Designing a nanobody against the sulfurtransferase TusA

A leucine on a helix of TusA, a sulfurtransferase from Hyphomicrobiales, sits where the CDR2 and CDR3 loops of the starting nanobody meet. Around it lies a nonpolar patch edged with charged side chains. None of these binders has been made or assayed, so all structures and effects on binding are predictions.

Target sequence: MTDETALDLDLSGLKCPLPVLRTAKALRGLPEGARLRVSCTDPMAAIDIPNLVRETGDRLDATERDGPLLRFTIRRGGAGPDPAG

Starting nanobody: QVQLVESGGGLVQTGDSLRLSCAASGRTSSLRAMGWFRQAPGKERELVAAILLRLGLTYYADFAKGRFTISRDNAKNMLYLRMSSLKPEDTAVYYCAAIDAWYFEDDPSEWDYWGQGTQVTVSS

Computed backbone of the complex, before any changes:
Amino acid sequence: MTDETALDLDLSGLKCPLPVLRTAKALRGLPEGARLRVSCTDPMAAIDIPNLVRETGDRLDATERDGPLLRFTIRRGGAGPDPAG
Amino acid sequence: QVQLVESGGGLVQTGDSLRLSCAASGRTSSLRAMGWFRQAPGKERELVAAILLRLGLTYYADFAKGRFTISRDNAKNMLYLRMSSLKPEDTAVYYCAAIDAWYFEDDPSEWDYWGQGTQVTVSS
Repeated sequence: MTDETALDLDLSGLKCPLPVLRTAKALRGLPEGARLRVSCTDPMAAIDIPNLVRETGDRLDATERDGPLLRFTIRRGGAGPDPAG
Repeated sequence: QVQLVESGGGLVQTGDSLRLSCAASGRTSSLRAMGWFRQAPGKERELVAAILLRLGLTYYADFAKGRFTISRDNAKNMLYLRMSSLKPEDTAVYYCAAIDAWYFEDDPSEWDYWGQGTQVTVSS
């Protein structure tokens, strides 16, 4: 059982640049150390979301693909990477 | 600490093209997004187009898609709005705006810096 703060954000159907804009807004509202899981169907998100995360200084923990669905797990801010888990 | 000055407005005819310019000065390195709003008489300001400066991603309101192009000259700290196929309903004061955030909303109150505006009038 994991006891950590996480937010799921479903951006399916949204097209560039909306997935970036909504992801950035959600990240700004999260406390340091929280996780954000973003679901997207726009193929440009595979380029845009990693680029956003690099610019904000947050951490991209995972990228997953299930058919047209892309899912990103992002860790809000903080010092250094979290332990594996 | 950021100053925005628009130019390039004027009176044009339906179907014409026009390019608006916005000169940014001051502490511009903190800016993350810039954009153009417009306000027609009796209406609220509305977002026309925006650009995420370092990401290069652009946003256009539905009425602007296919007719307007936002761009930036980073070396000159200039933001442009090229407007083509102008219609009388495009008549408005156009404002340059900027914000220190990687996201923006169409709510004008979310934007930190504003120019004084430039009038665009499109006649029949």

Numbering runs sequentially along each chain and follows no antibody scheme. That target leucine is Leu21, and the binder's Leu52, Tyr103 and Phe104 gather around it. In the binder's CDR2, Arg54 forms a salt bridge with target Glu55, Leu55 lies against target Asn51, Leu52 and Glu55, and Leu57 and Tyr59 meet target Pro17. In CDR3, Trp102 covers target Leu52, Glu55 and Thr56, while Glu105 pairs with target Lys25. Each variant is built from and compared with the current lead, initially this starting design.

1. Y59R+Y103K ranks far lower than the starting design. Binder Tyr59 rests on target Pro17, and Tyr103 spans target Leu21, Ala24, Lys25 and Arg28, but the variant has no reliable placement. A lysine at 103 removes a broad ring and would bring positive charge toward a positive helix face. That is a plausible cause, although the replacements cannot be judged separately.

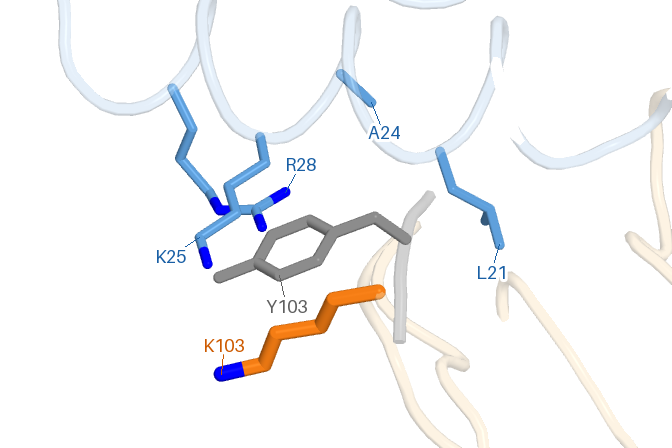
Y103K beside target Leu21, Ala24, Lys25 and Arg28, with the old side chain gray, the new one orange and target residues blue. Only one of the repeated predictions is pictured each time, with dashes for its possible hydrogen bonds; the discussion ignores those that don't recur across predictions.

2. Y59E ranks higher and becomes the current lead. The glutamate in CDR2 lies against target Pro17, as the tyrosine does, so this contact does not require a ring. Elsewhere, binder Glu105 loses its close packing with target Lys25 but keeps the salt bridge. These contacts do not explain the gain.

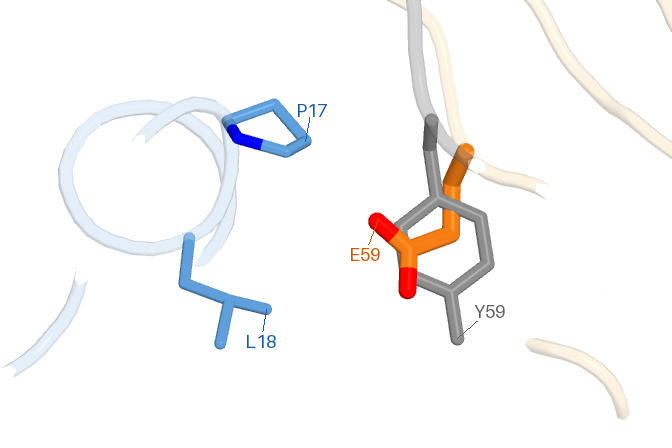
Y59E with target Pro17 and Leu18.

3. With S30R+D100T, the modelled interaction gets weaker. Neither Ser30 in CDR1 nor Asp100 in CDR3 has a lasting contact with the target. The longer Arg30 only grazes target Asp82 and Pro83, and Thr100 gains no steady partner. The cost may come from altered loop shape or charge, and the pair is dropped.

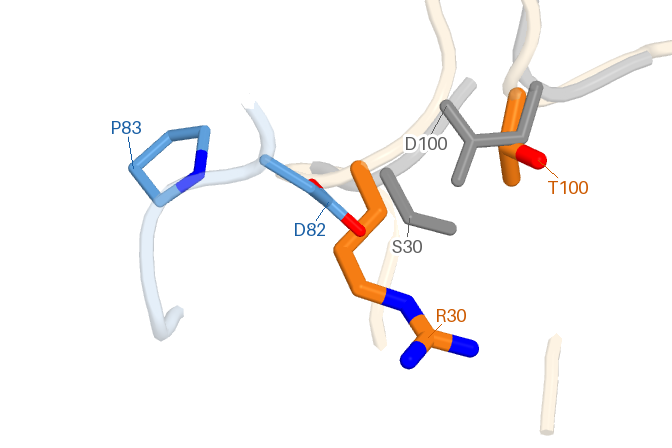
S30R+D100T with target Asp82 and Pro83.

4. L55R+Y103Q ranks far worse. In the current lead, binder Leu55 sits against target Asn51 and Leu52, while Tyr103 covers the helix face from target Leu21 to Arg28. The variant cannot be positioned with confidence. Both replacements put strongly polar groups where largely nonpolar side chains meet the target, so either could be responsible.

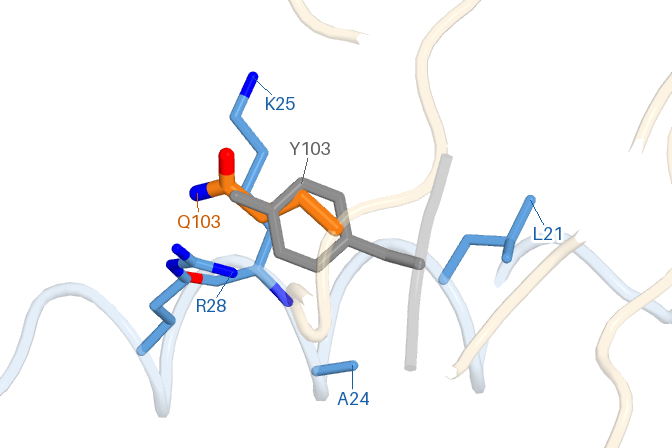
Y103Q, laid onto the earlier design's pose, with target Leu21, Ala24, Lys25 and Arg28.

5. S30R+R32K+Y103F ranks better, and all three replacements join Glu59 in the current lead. CDR1 positions 30 and 32 make no steady target contact before or after. Binder Phe103 keeps the tyrosine's partners, target Leu21, Ala24, Lys25 and Arg28. A ring without a hydroxyl may better suit this surface, which includes the hydrocarbon stems of lysine and arginine, but the CDR1 replacements may also contribute.

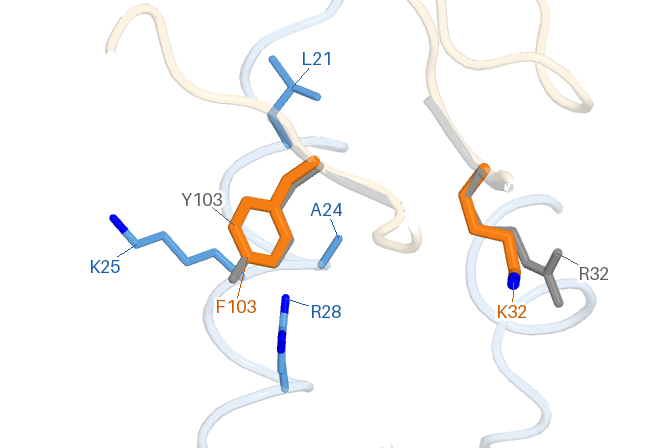
Y103F and R32K with target Leu21, Ala24, Lys25 and Arg28.

6. D100T on its own ranks lower. Binder Asp100 has no persistent target partner, and the threonine merely brushes target Arg28. Losing a negative charge near that arginine, or changing how CDR3 is supported among its present neighbours, might matter, but the contacts leave the cause open.

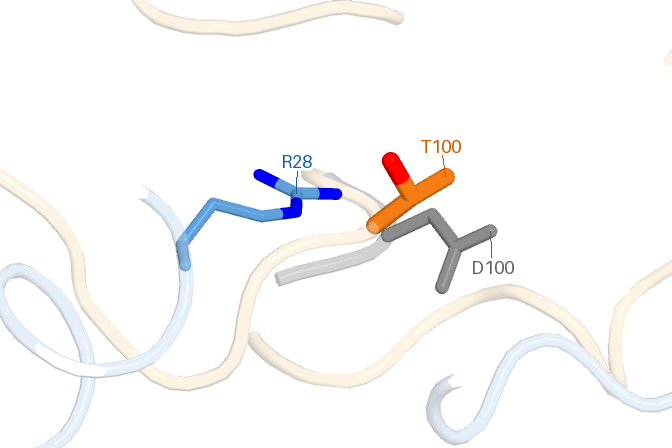
D100T with target Arg28.

7. The modelled interaction gets much weaker with L57M+E59S. In CDR2, Leu57 fits against target Pro17, Val20 and Asp48, with Glu59 also on Pro17, and no dependable arrangement emerges once they are replaced. Methionine is nonpolar but more flexible than leucine, and serine is shorter than glutamate, so the fit around the proline may suffer from either.

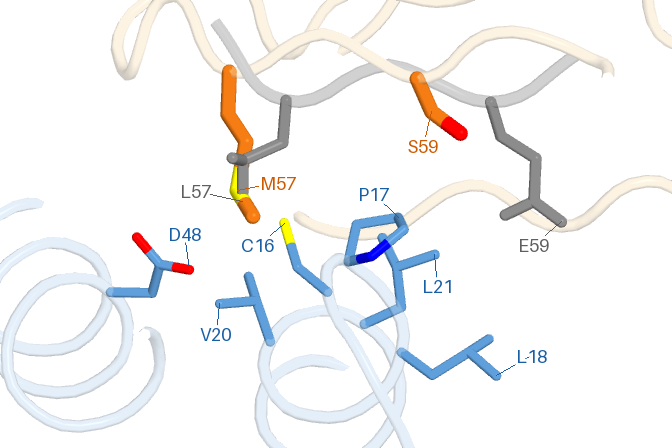
L57M+E59S with target Cys16, Pro17, Leu18, Val20, Leu21 and Asp48.

8. F103M ranks far lower. The contacts of binder Phe103 with target Leu21, Ala24, Lys25 and Arg28 give way to an uncertain placement of the whole nanobody. Here a single replacement accounts for the loss. Since methionine is also hydrophobic, the helix face probably needs the flat, rigid shape of a ring as well as nonpolar character.

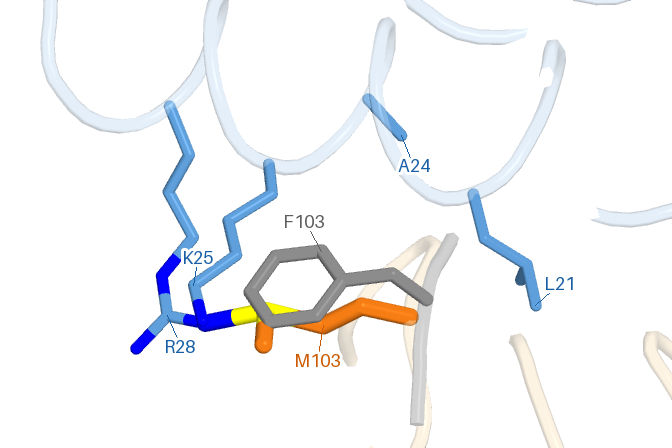
F103M beside target Leu21, Ala24, Lys25 and Arg28.

9. L57P+W102L+F104Y ranks much worse than the current lead. Binder Leu57 ordinarily meets target Pro17, Val20 and Asp48, Trp102 covers target Leu52, Glu55 and Thr56, and Phe104 touches target Leu21. No trustworthy contacts can be assigned to the variant. Proline restricts the backbone, leucine offers less surface than tryptophan, and tyrosine adds a hydroxyl near a nonpolar partner, any of which could hurt.

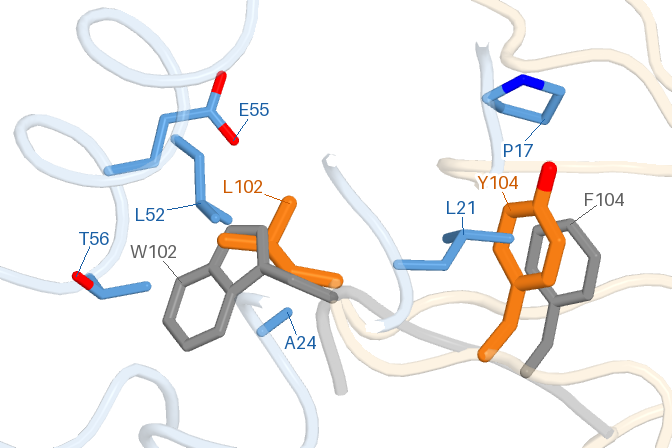
W102L and F104Y with target Pro17, Leu21, Ala24, Leu52, Glu55 and Thr56.

10. F103D+E105W makes the modelled interaction far weaker. CDR3 gives up both the ring lying along the helix at target Leu21 and the salt bridge from Glu105 to target Lys25, and the complex becomes poorly defined. Aspartate might seem a match for target Lys25 and Arg28, but it is small and costly to bury. A new ring at 105 does not rescue the combination.

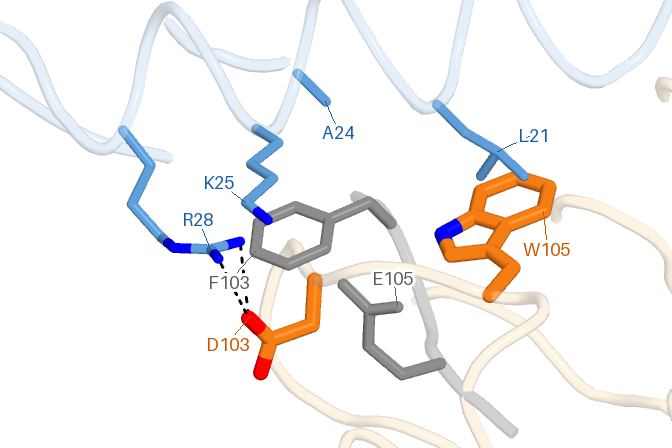
F103D+E105W with target Leu21, Ala24, Lys25 and Arg28.

11. L55G+F103V+E105Y ranks far lower. Glycine removes the binder side chain that meets target Asn51, Leu52 and Glu55. Valine has less reach than phenylalanine along the helix at target Leu21, and tyrosine lacks the charge to pair with target Lys25. The variant finds no convincing position, and with both loops altered the blame cannot be divided.

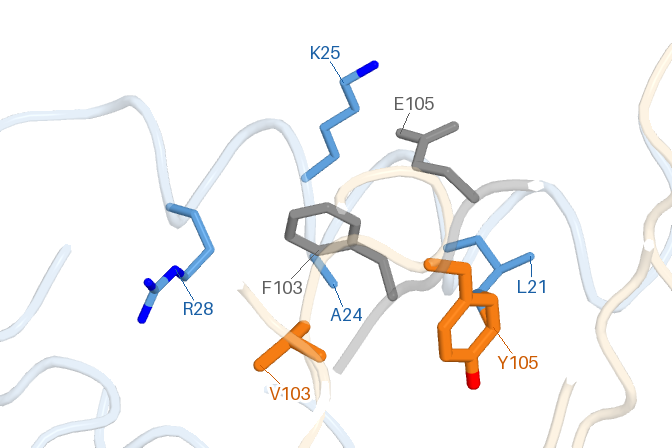
F103V and E105Y with target Leu21, Ala24, Lys25 and Arg28.

12. For R54E+L57F, the modelled interaction gets much weaker. Binder Arg54 forms a salt bridge with target Glu55, so reversing its charge would be expected to turn attraction into repulsion. Phenylalanine may also be too bulky for the place of Leu57 beside target Pro17, Val20 and Asp48. The variant's placement is too uncertain to check either idea.

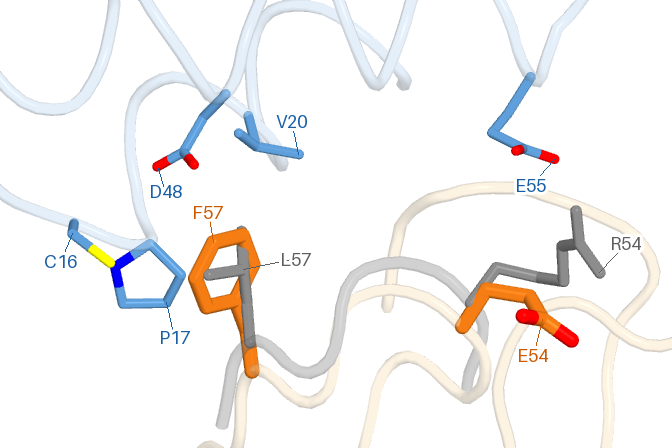
R54E+L57F with target Cys16, Pro17, Val20, Asp48 and Glu55.

13. A33T ranks far worse. Ala33 in CDR1 has no steady contact with the target, yet with threonine there the nanobody no longer settles reliably on it. Direct contacts do not explain this. One possibility is that the larger, branched side chain crowds the binder's own loops out of position.

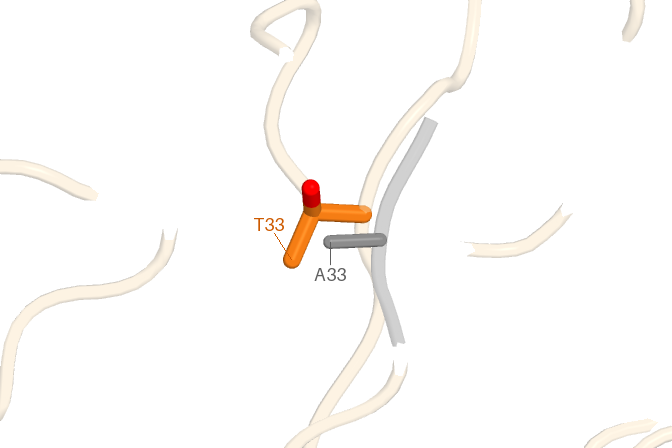
A33T, with no target residue close enough to be drawn.

14. L57N+E105Q ranks much lower. Asparagine is near leucine in size but would put a polar amide against target Pro17 and Val20. Glutamine keeps the shape of binder Glu105 while losing the charge that pairs with target Lys25. No well-defined complex results, which suggests that size alone is insufficient at one or both positions.

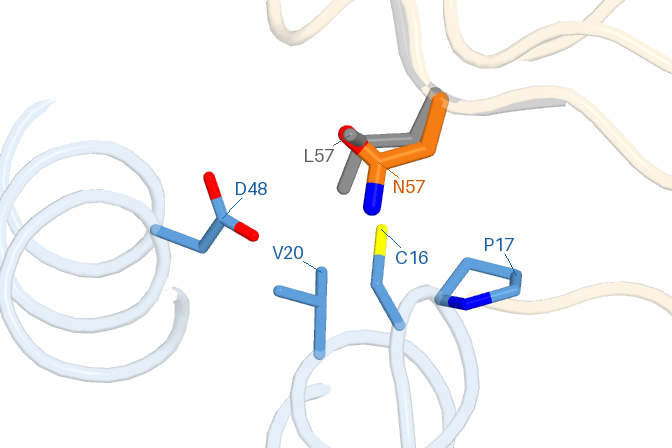
L57N, laid onto the earlier design's pose, with target Cys16, Pro17, Val20 and Asp48.

15. E59Y+W102Y ranks about level with the current lead, which stays in place. Binder Tyr59 only skims target Pro17, where the glutamate sits more closely. Tyr102 retains the tryptophan's contacts with target Leu52, Glu55 and Thr56 and adds a hydrogen bond to the backbone of Glu55. Given the earlier advantage of glutamate at 59, a loss there may offset a gain at 102, or both effects may be small.

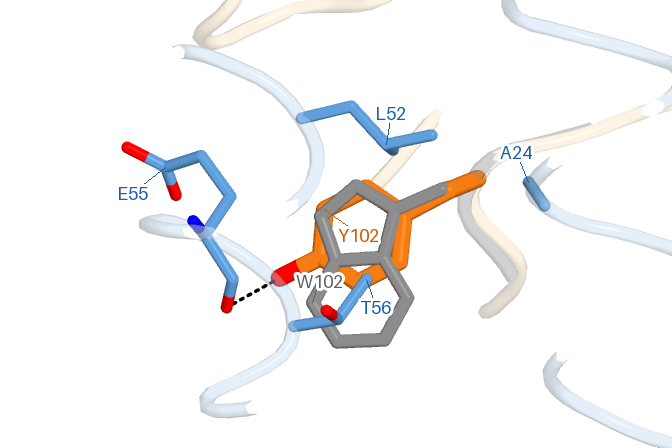
W102Y with target Ala24, Leu52, Glu55 and Thr56.

16. With R54K+L57D+T58Q, the modelled interaction gets far weaker. This stretch of CDR2 supplies the salt bridge to target Glu55, the leucine against target Pro17, Val20 and Asp48, and a glancing contact from Thr58 to Pro17. The variant has no dependable placement. Lysine preserves the positive charge, so an aspartate beside target Asp48 and its nonpolar neighbours is the likeliest problem, though it is not examined alone.

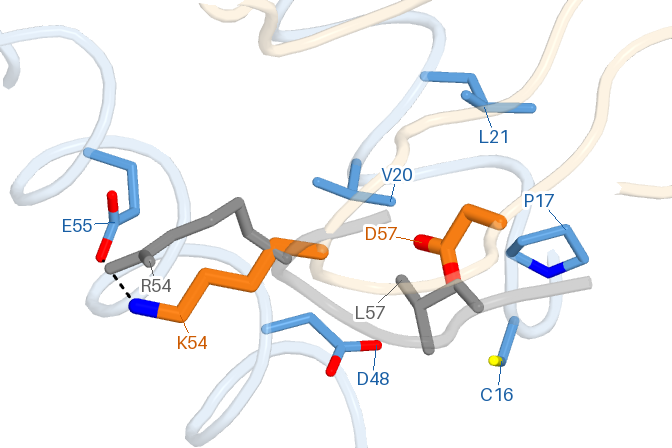
L57D and R54K with target Cys16, Pro17, Val20, Leu21, Asp48 and Glu55.

17. W102Y+F103Y ranks worse. Both CDR3 rings keep their target partners, and Tyr102 again forms a hydrogen bond to the backbone of target Glu55. Together with variants 5 and 15, this hints that a hydroxyl at binder position 103 is unfavourable, although each comparison includes other replacements. An added hydrogen bond does not guarantee a higher rank.

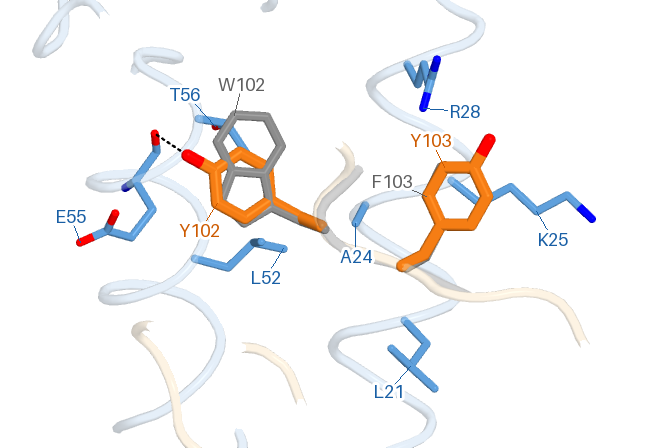
W102Y+F103Y with target Leu21, Ala24, Lys25, Arg28, Leu52, Glu55 and Thr56.

18. R54P ranks far lower. Binder Arg54 both lies against target Glu55 and pairs with its charge, whereas the proline variant cannot be placed with any certainty. Proline removes the charge and also constrains the CDR2 backbone, so the loss may reflect the missing salt bridge, a distorted loop or both.

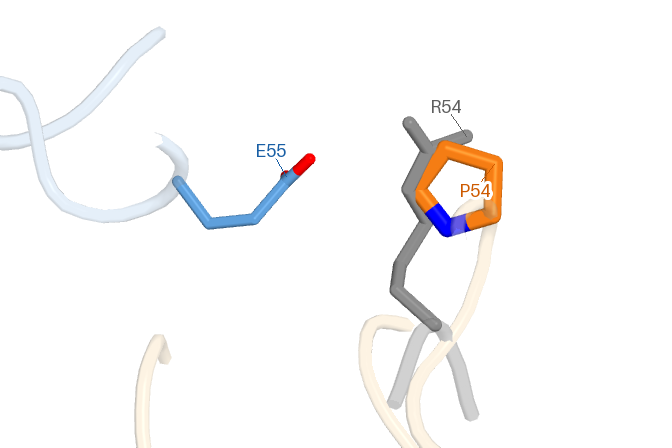
R54P with target Glu55.

19. I99V+D100T ranks higher and becomes the current lead. Neither CDR3 position holds a steady target contact before or after, and nearby binder Trp102 loses its contact with target Leu52, so the contacts do not account for the gain. This design differs from variant 6 only by I99V, which shows that valine helps when Thr100 is present. Perhaps the smaller side chain lets the loop accommodate the threonine.

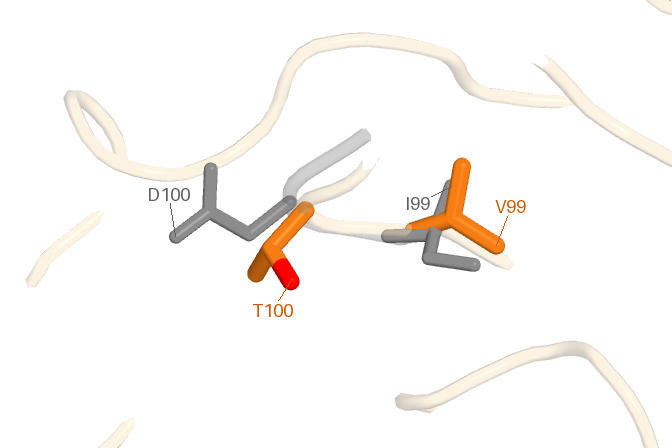
I99V+D100T, with no target residue near enough to be drawn.

The best design overall is variant 19, which carries S30R+R32K+Y59E+I99V+D100T+Y103F. It ranks far higher than the starting nanobody, and its interface is predicted with confidence.

Final sequence: QVQLVESGGGLVQTGDSLRLSCAASGRTSRLKAMGWFRQAPGKERELVAAILLRLGLTEYADFAKGRFTISRDNAKNMLYLRMSSLKPEDTAVYYCAAVTAWFFEDDPSEWDYWGQGTQVTVSS

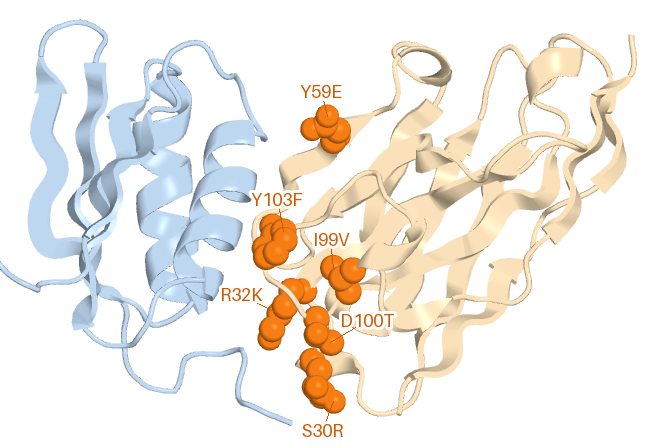
The whole final complex, with the target pale blue, the binder pale orange and side chains that differ from the start as orange spheres.

Against this target, the predictions favor an aromatic ring at binder position 103, probably best phenylalanine, lying across target Leu21, Ala24, Lys25 and Arg28. Binder Leu52 and Phe104 complete the nonpolar cover of Leu21. Position 102 accommodates tryptophan, and apparently tyrosine, against target Glu55 and Thr56. In CDR2, the favored designs keep Leu55 against target Val20, Asn51, Leu52 and Glu55, and Leu57 against target Cys16, Pro17, Val20 and Asp48, although these leucines are only ever replaced alongside other residues.

Around this core, the predictions favor complementary charges, with binder Arg54 facing target Glu55 and binder Glu105 facing target Lys25, though Glu105 is likewise never replaced alone. Glutamate is preferred to tyrosine at binder position 59, beside target Pro17. Away from the contact surface, they favor a small alanine at 33, and threonine at 100 when valine accompanies it at 99. They argue against a nonaromatic side chain at 103, proline at 54, threonine at 33, and combinations that remove the CDR2 leucines or break the salt bridges.